# A minibinder on the helical face of a DUF507 protein

The surface covered by this binder consists of two helical stretches and their connecting loop, where leucine and isoleucine side chains lie among charged and polar ones. It belongs to a DUF507 family protein from a Deltaproteobacteria bacterium. The binder has 64 residues in four helices.

Target sequence: MRLYKSKVPRIADEIVNDLVTEGMIEIDEESEDSDVKAGIEAILMEYIRMDQRLSEQTKDHLAQRAYDHREFRKIKQTLADRKNFGIGDEMLDYLTNQIISWFMVTPHVAEVFAEDHELRRRMVQIFRRHLDVDVTLDREVRARLKNLEEGTLQWEIEYDRVLRELKRKRGIA

Starting binder: MLTEDEKDRDFLDLVLALRAYREGRKTFDEAVRYAEERGVEDAPSLLAAAVRGGIDVLFRYYAR

Co-folded model of the target and the binder:
């Protein structure tokens, strides 16, 4: 699962609206919903930036050693683990933990009325609504990438590019 | 003293060496040579420890 920059504003907006409407967080009297939204957006954008740097570091390392590019995803995961940075299947746990931790320290959130696991459950549902790839769409993307080997950097770049093209053609945002 | 980038580099080269050894693509001596040629200090000792104790040895060593 990947976090796309184009999804960041809506995901952040839905998280704030849902958690406030459900009475799980209370926004400070001197703050606005948009202040909390901006903080969540910042967390999501930082994640994208860190993921891009991690991919570049992995690519550069393998290129300098003439190593098999089929190792890209495995090495990226190993490096992420060294840095305690959650990617792939760990992304949503990482992001929700970052957001919950920020709620506890930001002046914009006056109180948190829910347990961490309740907050996480709701945020994960919102993330999945925007980021889950339909099985049919995934199959179509993979059919267009038959000439590329899965697990390579080139495959991952082309997967995202083709996925975005197919979503646009189907009218899926 | 290694920077974080140098630790990342040496860590990854030892991981690649360890995997090559465990998957039968390199002998132990070849895996050590691979890491030494790339500037990894103490490669024989670290790789031997990682063969016995698993990749966690490398995670702990480069975590400080």
């Amino acid at each position: 699962m990947r976090l796309y920059k184009s999804k960041v504003p809506r995901i952040a907006d839905e998280i704030v609206n849902d958690l406030v409407t459900e009475g799980m967080i209370e926004i400070d009297e001197e703050s606005e919903d948009s202040d909390v939204k901006a903080g969540i957006e910042a967390i999501l954008m930082e994640y994208i930036r860190m993921d891009q740097r991690l991919s570049e570091q992995t690519k550069d390392h393998l290129a300098q050693r003439a190593y098999d590019h089929r190792e890209f995803r495995k090495i990226k995961q190993t490096l992420a683990d060294r840095k305690n940075f959650g990617i792939g299947d760990e992304m949503l746990d990482y992001l929700t933990n970052q957001i919950i931790s920020w709620f506890m320290v930001t002046p914009h959130v006056a109180e948190v009325f829910a347990e961490d696991h309740e907050l996480r459950r709701r945020m994960v549902q919102i993330f999945r609504r925007h980021l889950d790839v339909d099985v049919t769409l995934d199959r179509e993307v993979r059919a267009r990438l038959k000439n590329l080997e899965e697990g390579t950097l080139q495959w991952e770049i082309e997967y995202d590019r083709v996925l975005r093209e197919l979503k646009r053609k189907r009218g899926i945002a | 003293m290694l920077t974080e980038d140098e630790k990342d580099r040496d860590f990854l080269d030892l991981v690649l060496a360890l995997r090559a050894y465990r998957e039968g693509r390199k002998t132990f001596d070849e895996a050590v040579r691979y890491a030494e040629e790339r500037g990894v200090e103490d490669a024989p000792s670290l790789l031997a420890a990682a063969v016995r104790g698993g990749i966690d040895v490398l995670f702990r060593y480069y975590a400080r």

All structures and outcomes here come from computation, and none from an assay. Each variant is compared with the parent sequence, the best design up to that point.

## The first helix and its neighbours

The first variant has isoleucine in place of Arg19, which hydrogen-bonds to the target's Thr78, and phenylalanine in place of Tyr34, which grazes the target's Arg65 and Tyr67. By the model's reckoning, it is a far weaker binder. No reliable pose emerges, so the cause is uncertain, and the starting sequence remains the parent.

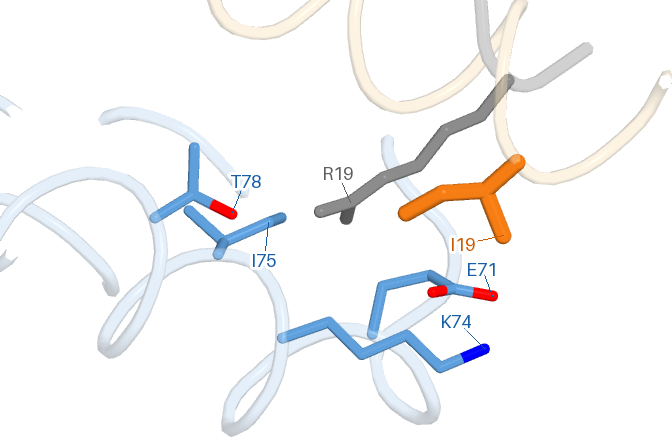
Isoleucine in place of Arg19 near Glu71, Lys74, Ile75 and Thr78, with the old side chain gray, the new one orange and the target's residues blue. Here and below, any dashes link polar atoms that lie close in one sampled model; a bond that most other predictions lack is treated as absent in the text.

Methionine in place of Arg19 comes next, with leucine in place of Phe59, a fourth-helix residue resting on the target's Asp81 and Arg82. The predicted direction of binding is upward, and both substitutions are kept. Met19 lies against the target's Glu71, Lys74 and Ile75, Leu59 retains both contacts, and the binder's Leu16 gains the target's Leu62. Flexible, unbranched methionine may fit where isoleucine does not, though neither substitution is tested alone.

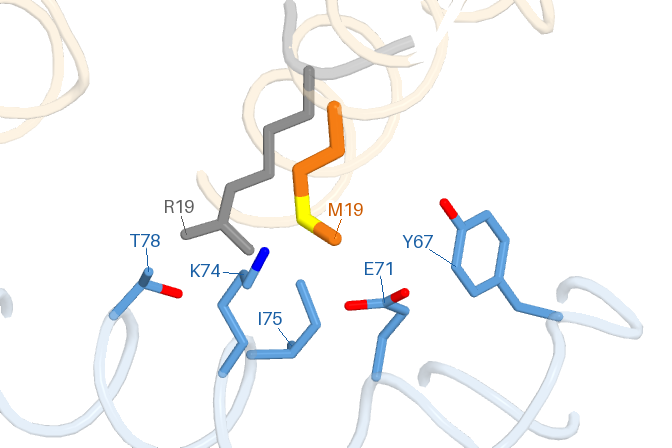
Methionine in place of Arg19, with the target's Tyr67, Glu71, Lys74, Ile75 and Thr78.

Serine in place of Asp8 is paired with isoleucine in place of Ala63, which just brushes the target's Arg82. Asp8 hydrogen-bonds to the target's Gln57, touches Leu79 and forms salt bridges with Arg82 and Lys83. The complex is predicted to form far less readily, and the parent stands. There is no dependable pose, but short, neutral serine probably cannot replace that charged network.

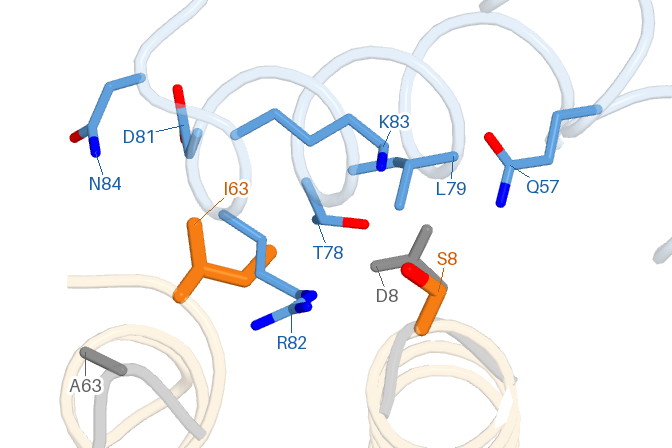
Serine at 8 and isoleucine at 63, laid onto the parent's pose near the target's Gln57, Leu79, Arg82 and Lys83.

Another variant puts arginine in place of both Leu16, which nestles among the target's Leu62, Tyr67 and Ile75, and Met19, which meets Glu71, Lys74 and Ile75. According to the prediction, it holds the target far less well, and it is dropped. Its placement is unresolved. The starting design accommodates Arg19, so suspicion falls on bringing charge into the nonpolar site at 16.

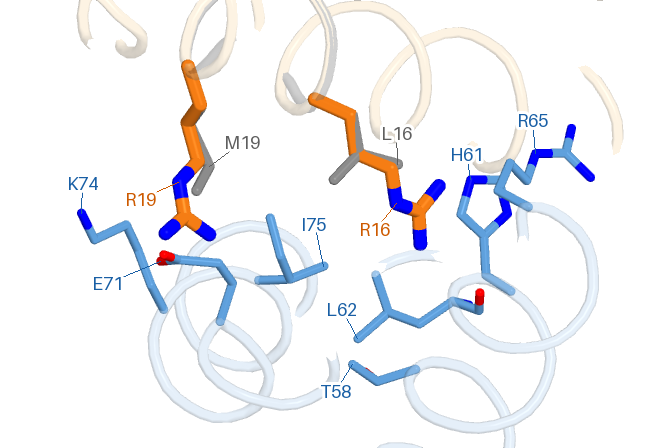
Arginines at 16 and 19, laid onto the parent's pose near the target's Leu62, Arg65, Glu71 and Ile75.

## Around the target's Thr78 and Arg82

Leucine in place of Val15, which lightly touches the target's Ile75 and Thr78, accompanies alanine in place of Leu59, the neighbour of the target's Asp81 and Arg82. Affinity will probably decrease, so neither is retained. Leu15 packs more fully and a few contacts appear elsewhere, but Ala59 loses Asp81. The reduced coverage at 59 may outweigh those gains.

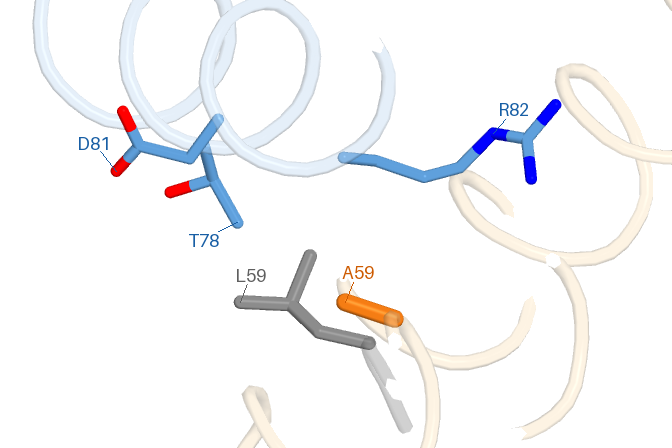
Alanine in place of Leu59, with the target's Thr78, Asp81 and Arg82.

Threonine in place of Val15 is combined with tryptophan in place of Asp13, which hydrogen-bonds to the target's His61 and pairs with Arg65. The model rates this a much weaker binder, leaving the parent unchanged. No credible pose results. Losing the salt bridge is a plausible cause, although threonine also adds polarity beside the target's Ile75.

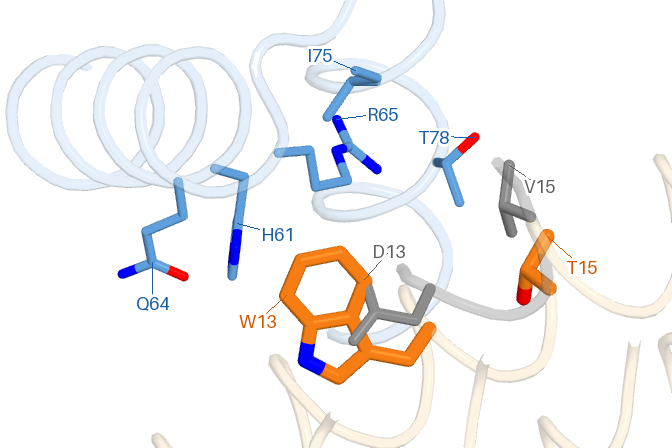
Tryptophan at 13 and threonine at 15, with the target's His61, Arg65, Ile75 and Thr78.

Glutamate in place of Arg25, a loop residue hydrogen-bonded to the target's Tyr67, comes with phenylalanine in place of Leu59. Predicted binding moves sharply downward, and the variant is set aside. The model cannot position it with confidence. Since the starting design docks with Phe59, the charge reversal at 25 is the likelier cause.

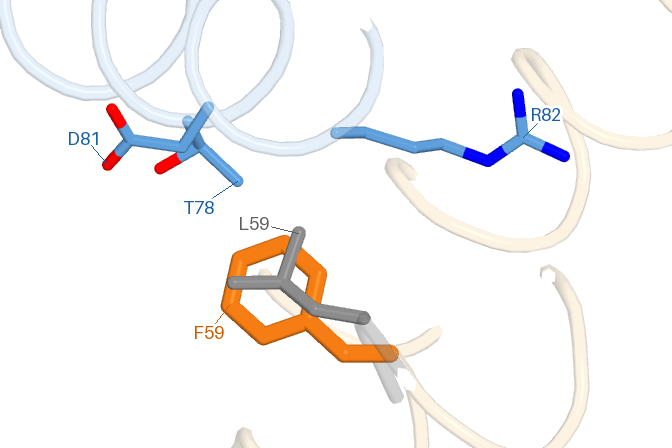
Phenylalanine in place of Leu59, with the target's Thr78, Asp81 and Arg82.

## Beside the target's Arg65

In the second helix, Arg38 sits close to the like charge of the target's Arg65. A variant has threonine in place of Arg38 and arginine in place of Pro44, a third-helix residue with no steady target contact. The modelled complex forms more readily, and this becomes the parent sequence. Thr38 rests against Arg65, suggesting relief from repulsion. Arg44 makes no lasting contact, but an effect through the binder's fold remains possible.

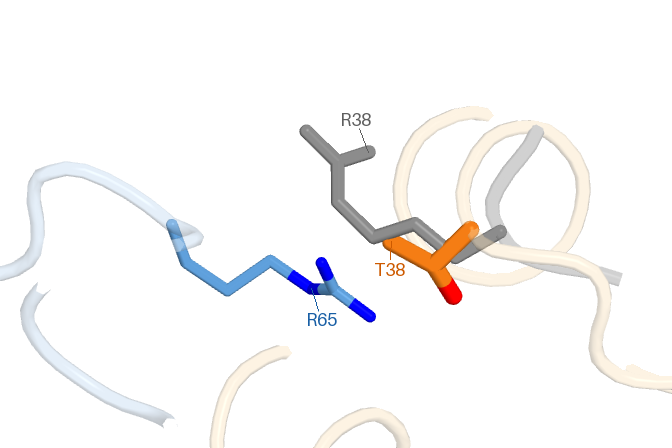
Threonine in place of Arg38, with the target's Arg65.

Tryptophan in place of Arg9 is tried with histidine in place of Tyr34. Both original residues skim the target's Arg65, and Arg9 also skims His61. The prediction makes the binder much worse at holding the target, so the parent stays. No trustworthy pose is found, and such light contacts do not explain the loss.

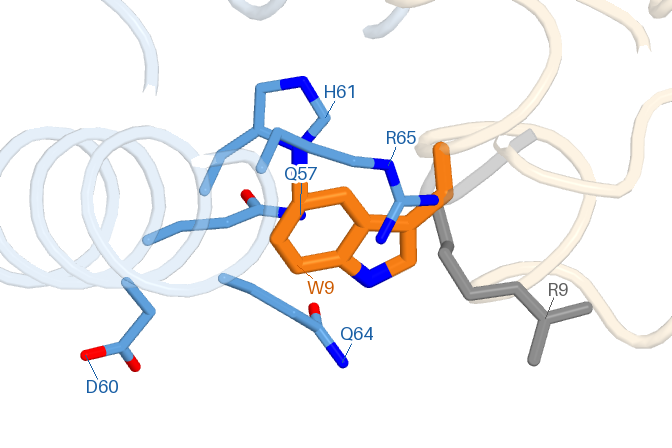
Tryptophan in place of Arg9, with the target's Gln57, Asp60, His61, Gln64 and Arg65.

## The fourth helix and the central patch

Proline in place of Leu59 accompanies leucine in place of Tyr62, which is linked to the target's Arg82 by a hydrogen bond involving the backbone. Affinity is expected to fall steeply, and both are discarded. Neither new residue keeps a steady contact, although the binder's Ile55 gains the target's Thr78. Proline, lacking a backbone amide hydrogen, may distort this helix.

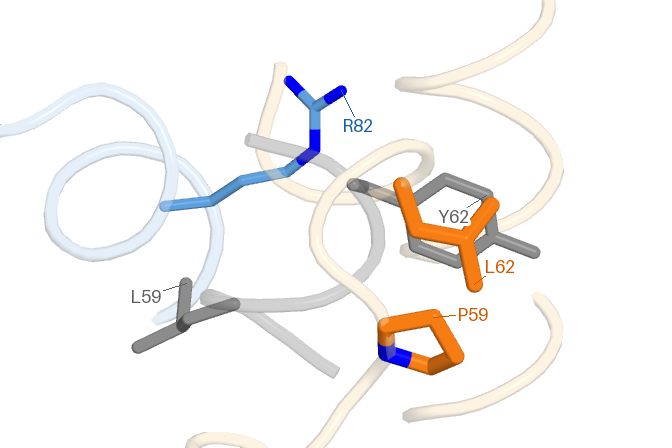
Proline at 59 and leucine at 62 near the target's Arg82, with the parent laid onto the new pose.

The binder's Leu12 lies against the target's His61 and Leu79. With threonine in place of Leu12 and arginine in place of Leu59, the model reckons binding far weaker, and the parent is retained. The pose is uncertain. Threonine would offer less nonpolar surface, while Arg59 would bring positive charge near the target's Arg82, so either could be responsible.

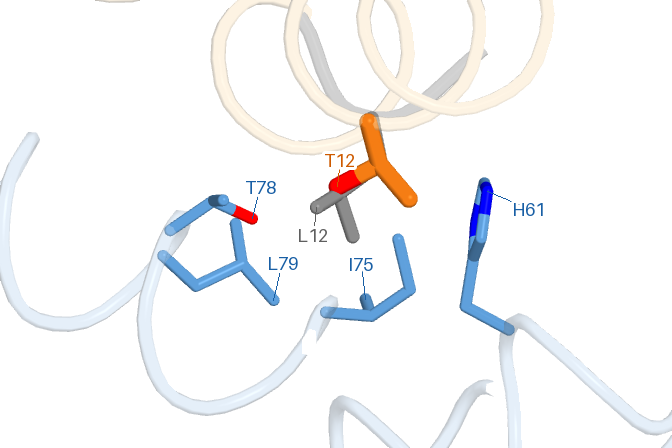
Threonine in place of Leu12, with the target's His61, Ile75, Thr78 and Leu79.

## Toward the target's loop

Glu23, late in the binder's first helix, pairs with the target's Lys74 but lies near the like-charged Glu71. Lysine in place of Glu23 is combined with histidine in place of Thr38, which touches the target's Arg65. Computed binding trends upward, and both substitutions enter the parent sequence. Lys23 pairs with Glu71 and lies near Lys74, while His38 keeps the Arg65 contact. The new salt bridge may be better placed, or histidine may cover Arg65 better; the contacts alone do not decide.

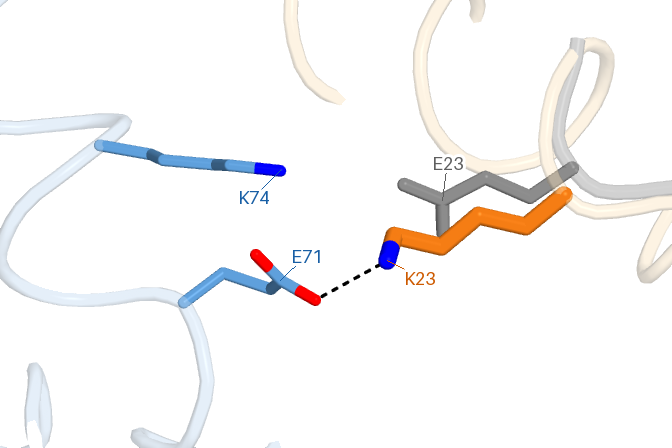
Lysine in place of Glu23, with the target's Glu71 and Lys74.

## Along the face of the first helix

Asparagine in place of Leu12 comes with lysine in place of Ile55, which only grazes the target's Thr78. In the model, the complex forms far less readily, and the parent stands. No firm pose is obtained. As with threonine, a polar group probably suits the patch at the target's Leu79 poorly, though Lys55 could also disturb the binder's own packing.

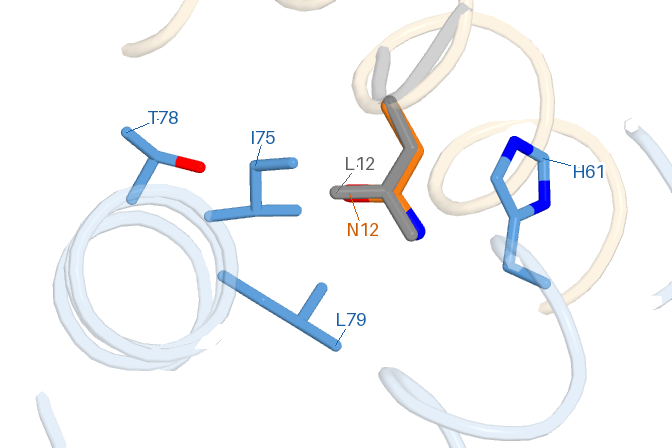
Asparagine in place of Leu12, laid onto the parent's pose near the target's His61, Ile75, Thr78 and Leu79.

Tyrosine in place of Leu12 is joined by isoleucine in place of Glu4, a salt-bridge partner of the target's Arg82. The predicted hold on the target is much poorer, and neither is kept. Docking is again unreliable. Tyrosine may be too large for leucine's site, and isoleucine cannot supply the charge pair.

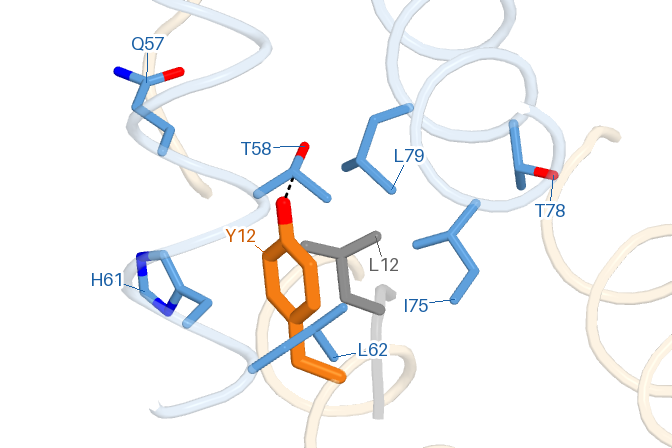
Tyrosine in place of Leu12, with the target's His61, Leu62, Ile75 and Leu79.

A further variant has valine in place of Phe11, which covers the target's Thr78 and Arg82, and methionine in place of Leu16, which contacts Leu62, Arg65, Tyr67 and Ile75. Affinity is likely to decrease, so the parent remains. Met16 keeps all its partners, but Val11 loses Thr78. The binder's Leu12 gains the target's Ile75 and Thr78, while Val15 loses Thr78 and Met19 loses Ile75. The smaller residue at 11 may let the helix shift.

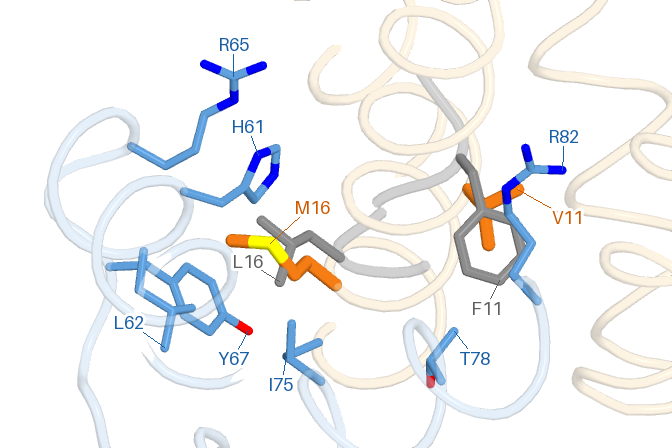
Valine at 11 and methionine at 16, with the target's Leu62, Tyr67, Ile75, Thr78 and Arg82.

Tryptophan in place of Asp8, the partner of the target's Gln57, Arg82 and Lys83, is paired with glutamine in place of the lightly engaged Arg9. By the model's estimate, this binder is far weaker, and it is not adopted. No convincing pose appears. Serine and tryptophan differ greatly in size, so the charge that both lack is the likely common factor at 8.

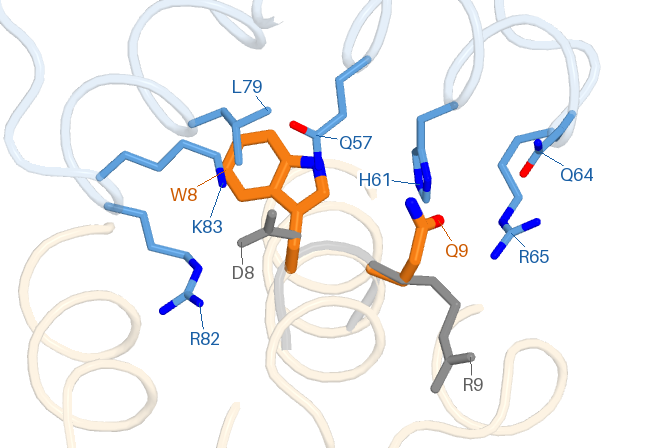
Tryptophan at 8 and glutamine at 9, laid onto the parent's pose near the target's Gln57, Arg65, Arg82 and Lys83.

## The assembled interface

The best design carries Met19, Lys23, His38, Arg44 and Leu59. It is predicted to bind far better than the starting sequence, with a confidently modelled interface.

Final binder: MLTEDEKDRDFLDLVLALMAYRKGRKTFDEAVRYAEEHGVEDARSLLAAAVRGGIDVLLRYYAR

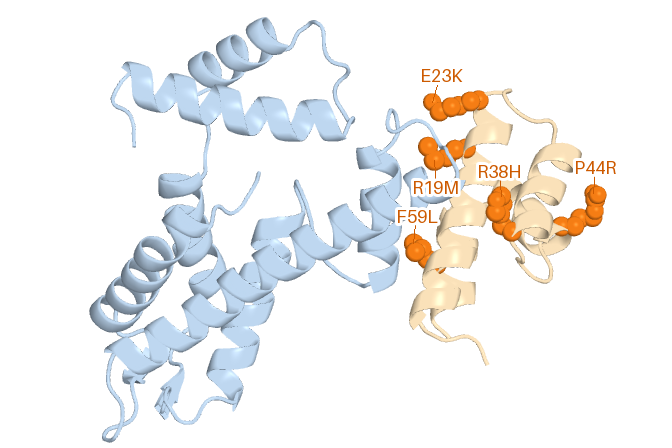
The whole complex, with the target pale blue, the binder pale orange and side chains that differ from the start as orange spheres.

Because substitutions come in pairs, preferences at single positions are inferences. The predictions favor a first helix with a nonpolar stripe of Phe11, Leu12, Val15, Leu16 and Met19 covering the target's Leu62, Ile75, Thr78 and Leu79. Acidic residues flank it: Glu4 and Asp8 face the target's Arg82, with Asp8 also reaching Lys83, and Asp13 faces His61 and Arg65.

At the edges, they favor lysine at 23 opposite the target's Glu71, threonine or histidine at 38 against Arg65, and an intact fourth helix presenting Leu59 and Tyr62 to Arg82. They argue against removing the acidic anchors, placing polar or bulky residues at 12, charging 16, shrinking 11 or 59, reversing the charge at 25, and putting proline in the fourth helix.